# Designing a minibinder against holo-[acyl-carrier-protein] synthase

The target is holo-[acyl-carrier-protein] synthase from Sphingomonadales.

Target sequence: MLIGIGADILQIERFRRSLARFGRGYLEEVFSEEELARSRVAANLTEASFYARAFCAKEACAKALGTGIDETVDWYDISVDQSTSPATITLSGGAITRLAALTPTGFQSVISLDLGSKNGLAQACVMISVVQTGQ

Starting binder sequence: DDDDDDDEERRERLRRIMRRFERDAREVFERLDLDTEDLVEVLESVLDGLEGFIRNPIRTSEDPELRRELRELLRFIVRFFNRYIEEVKRRARR

Every structure and outcome here is a computed prediction, and none comes from measurement.

## Variant 1: positions 55 and 70

The swaps are R to G at position 55 and L to M at position 70. Compared with the starting design, predicted binding is judged far better.

In the binder's third helix, L70 only grazes target M127, whereas M70 settles against both L2 and M127 of the target. The longer, flexible methionine may bridge these nonpolar side chains more easily. Position 55 makes no lasting contact either way, but its share of the gain cannot be separated. This variant becomes the parent, the best design so far, on which new swaps are made.

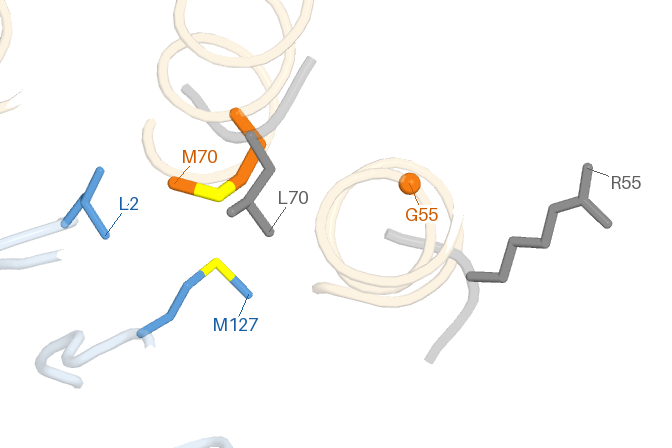
L to M at position 70 and R to G at position 55, with old side chains gray, new ones orange and target L2 and M127 blue. Dashes in these pictures mark polar contacts in a single prediction; the text counts only contacts that most of the models share.

## Variant 2: positions 46 and 52

The model suggests that V to L at position 46, with G to R at position 52, leaves affinity about where it was.

Leucine's extra carbon lets it rest against target I9 and Q123, which valine scarcely reaches. Binder R52, like the glycine before it, finds no steady partner. The closer fit brings no clear benefit in this pairing, and the parent stays.

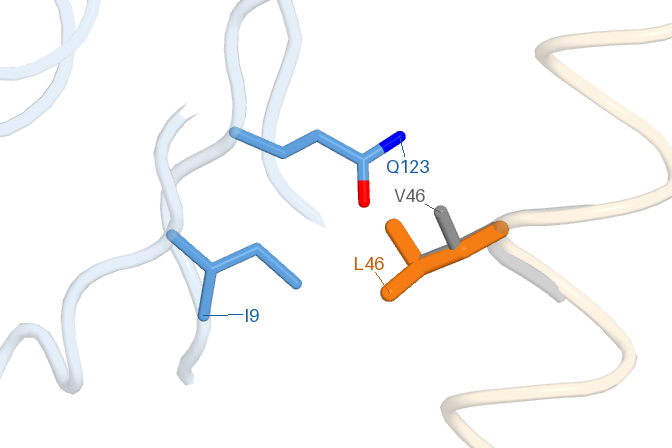
V to L at position 46, with target I9 and Q123.

## Variant 3: positions 46, 53 and 57

This variant combines V to L at position 46, F to L at position 53 and P to G at position 57. Set against the parent, it is predicted to bind tighter.

Binder L46 now meets target A7 and Q123. Binder L53 covers the same strand surface as phenylalanine did: target S112, L113, D114, C125, V126 and M127. Position 57 still only brushes target M127, so removing proline may instead relieve strain in the binder's second helix. No swap is tested alone, and all three pass into the new parent.

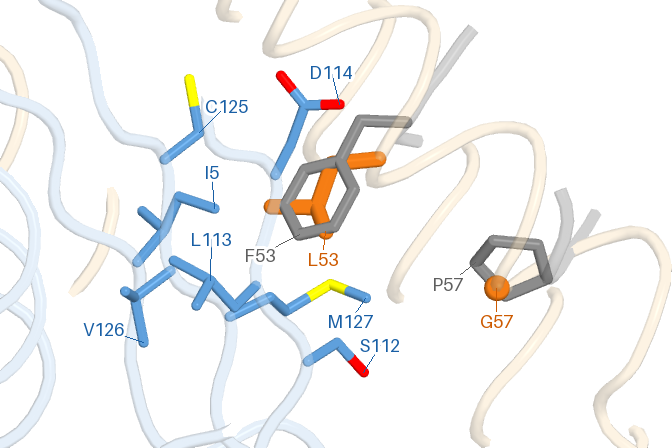
F to L at position 53 and P to G at position 57, with target S112 to D114 and C125 to M127.

## Variant 4: positions 13, 17 and 42

The changes are R to N at position 13, I to T at position 17 and V to A at position 42. The modelled hold on the target is about as tight as before.

Binder N13 preserves arginine's hydrogen bond to the target L2 backbone. Binder T17 keeps target G4 but gives up L2 and I3, while binder A42 draws back from target I9 and L121. New packing elsewhere, including binder L32 against target I9, may compensate. The parent is kept.

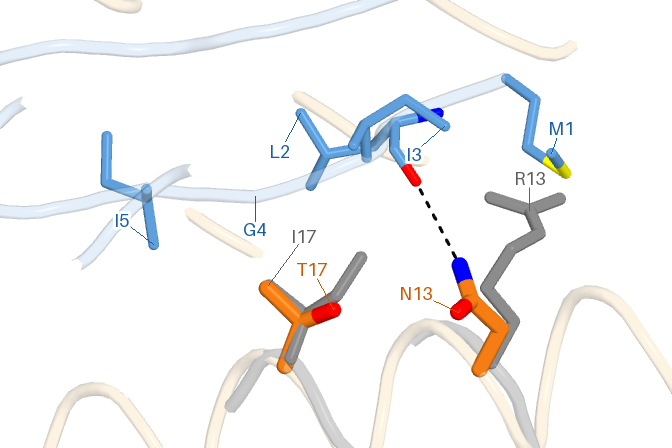
I to T at position 17 and R to N at position 13, with target M1 to I5.

## Variant 5: positions 13 and 45

For R to K at position 13 and S to D at position 45, predicted affinity is essentially unaltered.

Lysine loses arginine's hydrogen bond to the target L2 backbone. Aspartate trades serine's side-chain hydrogen bond to target Q123 for a salt bridge with target K118, while the backbone bond to Q123 survives. These exchanges may each matter little, and neither swap is adopted.

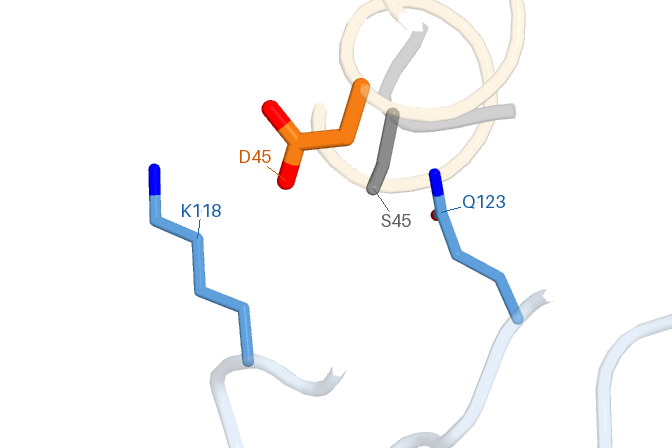
S to D at position 45, with target K118 and Q123.

## Variant 6: positions 20, 41 and 70

The swaps are R to Y at position 20, E to R at position 41 and M to R at position 70. Against the parent, computed binding is judged worse.

Binder Y20 loses contact with target G66, and binder R41 loses the hydrogen bond to target N119. Binder R70 still lies against target M127 and adds a hydrogen bond to target S129, but placing a charge beside a nonpolar surface may be costly. Any of the three could contribute, and all are dropped.

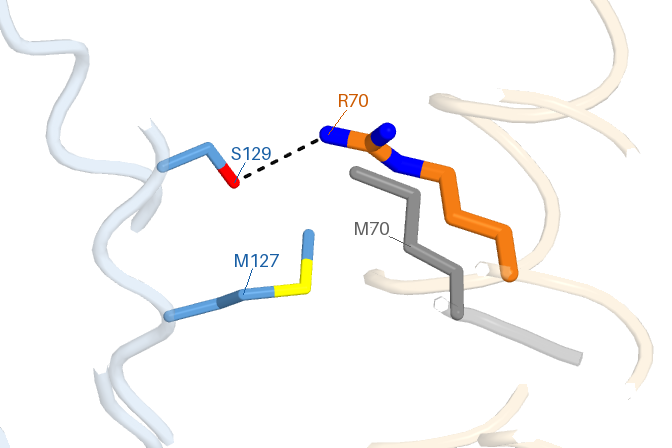
M to R at position 70, with target M127 and S129.

## Variant 7: positions 33 and 45

According to the model, D to G at position 33 and S to D at position 45 leave affinity roughly unchanged.

Binder position 33 lies in a loop and has no stable target contact in either form. Binder D45 again gains target K118 at the expense of a hydrogen bond to target Q123, which looks like an even trade. The parent remains.

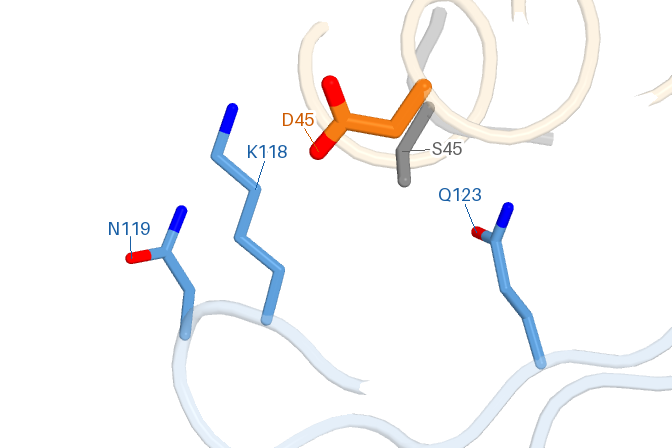
S to D at position 45, with target K118, N119 and Q123.

## Variant 8: positions 17, 46 and 54

This variant carries I to L at position 17, L to N at position 46 and I to M at position 54. It is expected to bind more weakly than the parent.

Binder L17 no longer reaches target G4, and binder M54 only skims target I5, where isoleucine sat closely. Binder N46 leaves target A7 and Q123 for I9, setting a polar amide against a hydrocarbon side chain. Poorer nonpolar packing along the target's strands is a plausible cause, and the swaps are discarded.

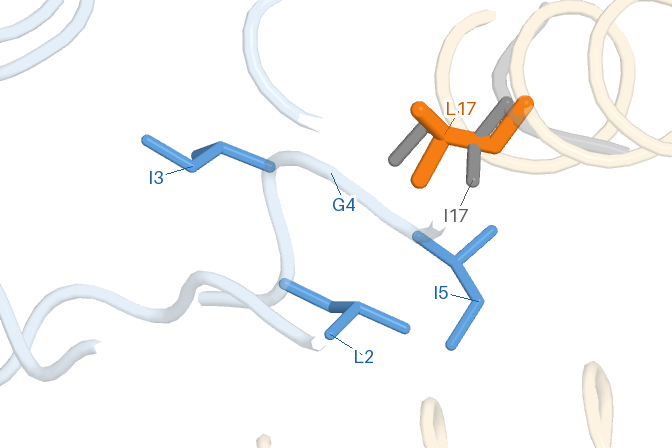
I to L at position 17, with target L2, I3, G4 and I5.

## Variant 9: positions 52 and 94

The changes are G to R at position 52 and R to Q at position 94. The predicted hold is neither clearly tighter nor looser.

Where glycine made no steady contact, binder R52 now forms a salt bridge with target D114. Such a pair may barely repay the cost of displacing water from both charges. Position 94, at the binder's end, stays uninvolved, and the parent is retained.

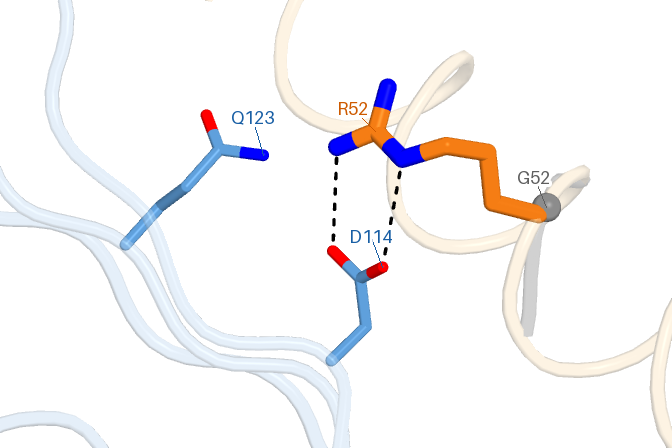
G to R at position 52, with target D114 and Q123.

## Variant 10: positions 24 and 53

With D to P at position 24 and L to G at position 53, predicted affinity is severely compromised.

Glycine gives up all of leucine's packing across target S112 to D114 and C125 to M127, probably leaving a gap. Binder P24 still touches target K63, but proline lacks the backbone amide hydrogen that a helix relies on and may distort the binder's first helix. Both swaps could hurt, and neither is kept.

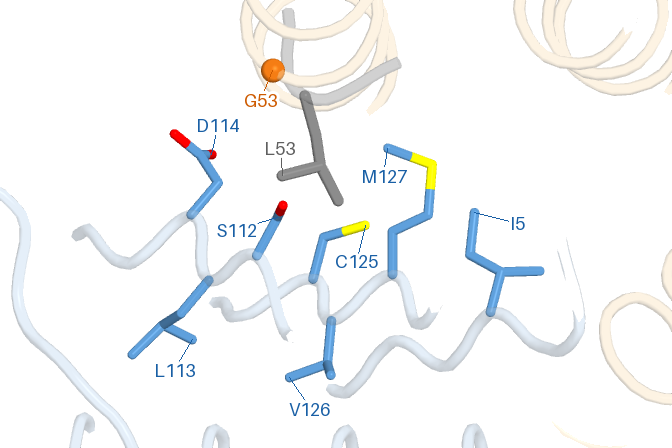
L to G at position 53, with target S112 to D114 and C125 to M127.

## Variant 11: positions 45 and 52

The swaps are S to D at position 45 and G to R at position 52. Modelled binding is judged about equivalent to the parent's.

Both salt bridges now form together, binder D45 with target K118 and binder R52 with target D114, while serine's side-chain bond to target Q123 disappears. Extra charge pairs seem to offer little on this surface, so the parent stands.

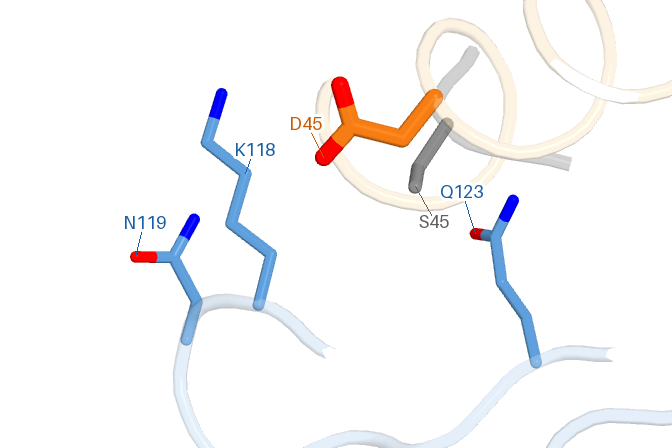
S to D at position 45, with target K118, N119 and Q123.

## Variant 12: positions 13, 24 and 53

The model suggests that R to K at position 13, D to Y at position 24 and L to E at position 53 leave affinity far lower than before.

Binder E53 loses target C125, V126 and M127. Although it hydrogen-bonds to the backbone of target D114, it also brings two negative charges close together. Binder Y24 keeps target K63, and binder K13 loses the bond to target L2, a loss tolerated in variant 5. Glutamate is therefore the likeliest cause, though it is not isolated. The parent is unchanged.

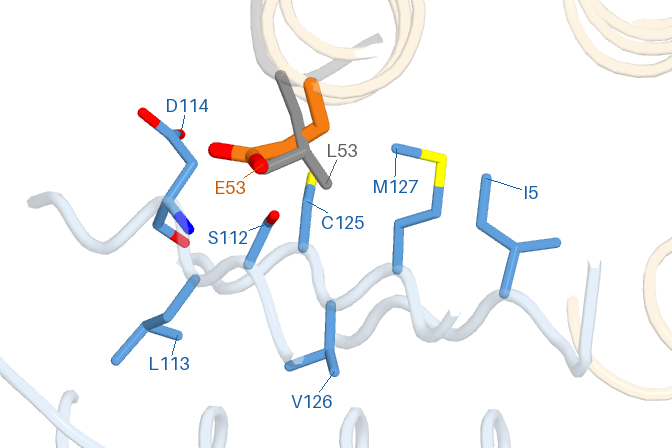
L to E at position 53, with target S112 to D114 and C125 to M127.

## Variant 13: positions 34, 42 and 54

This variant has L to F at position 34, V to I at position 42 and I to K at position 54. It is predicted to bind less tightly than the parent.

Binder I42 keeps valine's partners, target I9 and L121, and binder F34 loses only a glancing contact with target Q11. Binder K54 abandons target I5, whose nonpolar side chain probably suits isoleucine better. Binder S45 also loses its hydrogen bonds to target Q123. Either of these last losses may matter, and the variant is set aside.

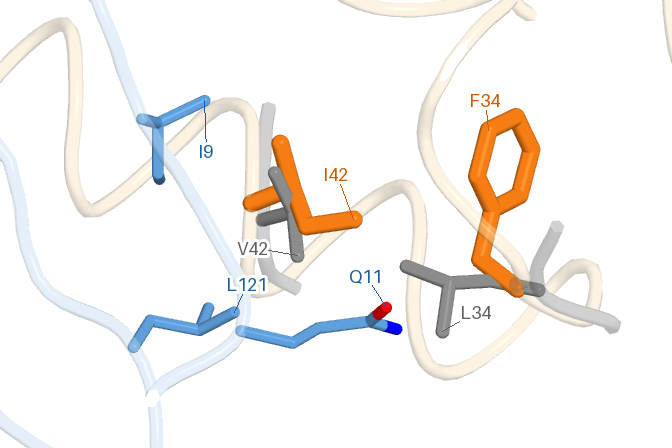
V to I at position 42 and L to F at position 34, with target I9, Q11 and L121.

## Variant 14: positions 24, 53 and 57

The changes are D to N at position 24, L to F at position 53 and G to L at position 57. The computed hold stays about the same.

Binder N24 retains target K63, and binder F53 covers the same patch as leucine, suggesting that either large nonpolar residue fits. Binder L57 adds packing against target S112 and M127, perhaps offset by lost hydrogen bonds from binder E41 and the S45 backbone. The parent is kept.

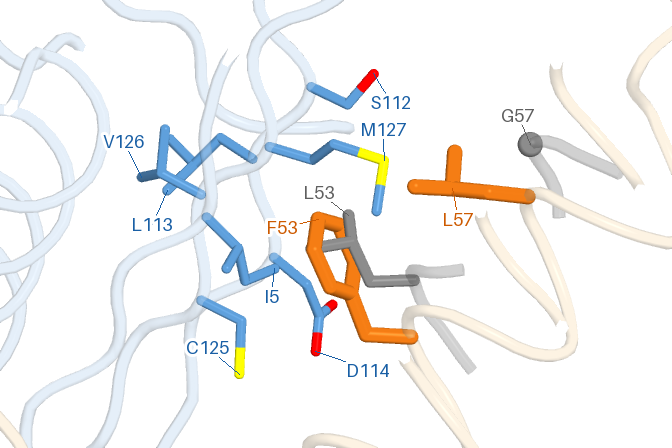
L to F at position 53 and G to L at position 57, with target S112 to D114 and C125 to M127.

## Variant 15: positions 8, 13 and 45

For E to R at position 8, R to K at position 13 and S to D at position 45, expected affinity is essentially unaltered.

Binder position 8 has no persistent target contact with either charge. As in variant 5, binder K13 loses the bond to target L2 and binder D45 pairs with target K118. The added charge reversal appears to matter little, and the parent stays.

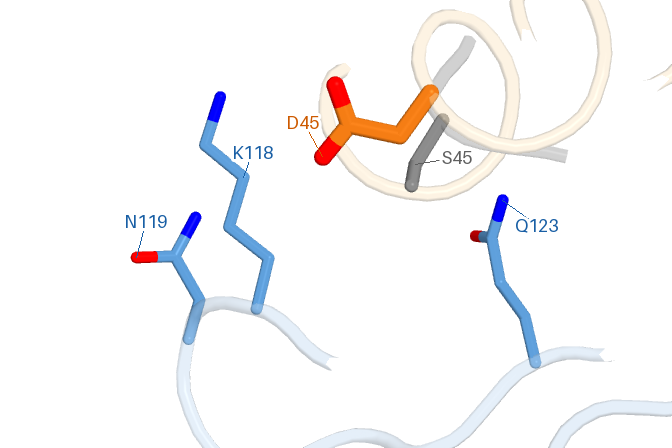
S to D at position 45, with target K118, N119 and Q123.

## Variant 16: positions 20, 28 and 33

The swaps are R to S at position 20, V to W at position 28 and D to W at position 33. Predicted binding is judged worse than the parent's.

The short serine loses arginine's contact with target G66. Binder W28 presses against target A7, which valine only grazed, while binder L46 loses that same partner, so the bulky ring may displace existing packing. Binder position 33 still finds no partner. These swaps are dropped.

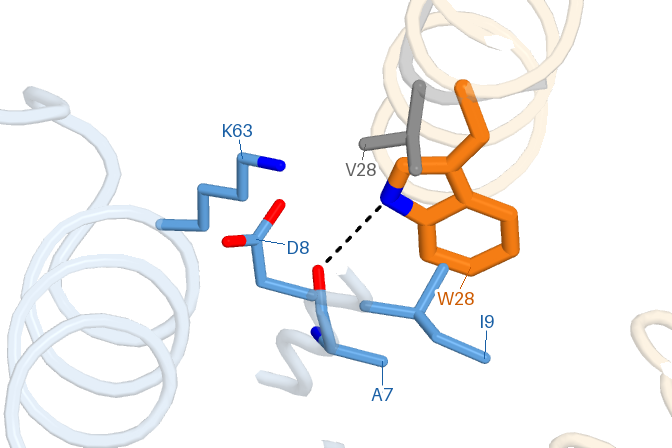
V to W at position 28, with target A7, D8, I9 and K63.

## What the target wants from a binder

Variant 3 is the best design overall, with far better predicted binding than the start and a confidently modelled interface. It carries G55 and M70 from variant 1, plus L46, L53 and G57.

Final binder sequence: DDDDDDDEERRERLRRIMRRFERDAREVFERLDLDTEDLVEVLESLLDGLEGLIGNGIRTSEDPELRREMRELLRFIVRFFNRYIEEVKRRARR

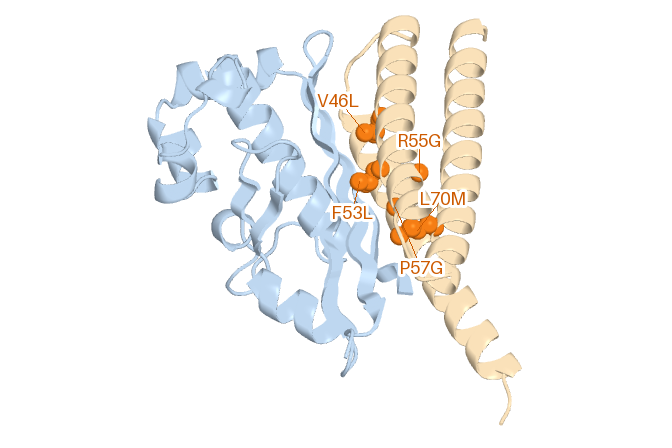
The final complex, with the target pale blue, the binder pale orange and side chains that differ from the start as orange spheres.

The predictions favor nonpolar coverage of the target's strands, although grouped swaps make each position's role an inference. Binder position 53 suits leucine or phenylalanine, spanning target S112 to D114 and C125 to M127. Along the same helix, binder L46 meets target A7 and Q123, while binder L50 and I54 cover target I5. From the other helices, binder I17 lies along target L2 to G4, and binder M70 rests on target M127.

Polar contacts appear more exchangeable. Binder position 13 tolerates lysine or asparagine, and salt bridges from positions 45 and 52 bring no clear predicted gain. Binder R20, against target G66, seems worth keeping, since both variants that replace it fare worse.

Above all, the predictions disfavor designs with glycine or glutamate at binder position 53. More tentatively, they argue against polar or charged residues at positions 46, 54 and 70, proline at position 24 and tryptophan at position 28.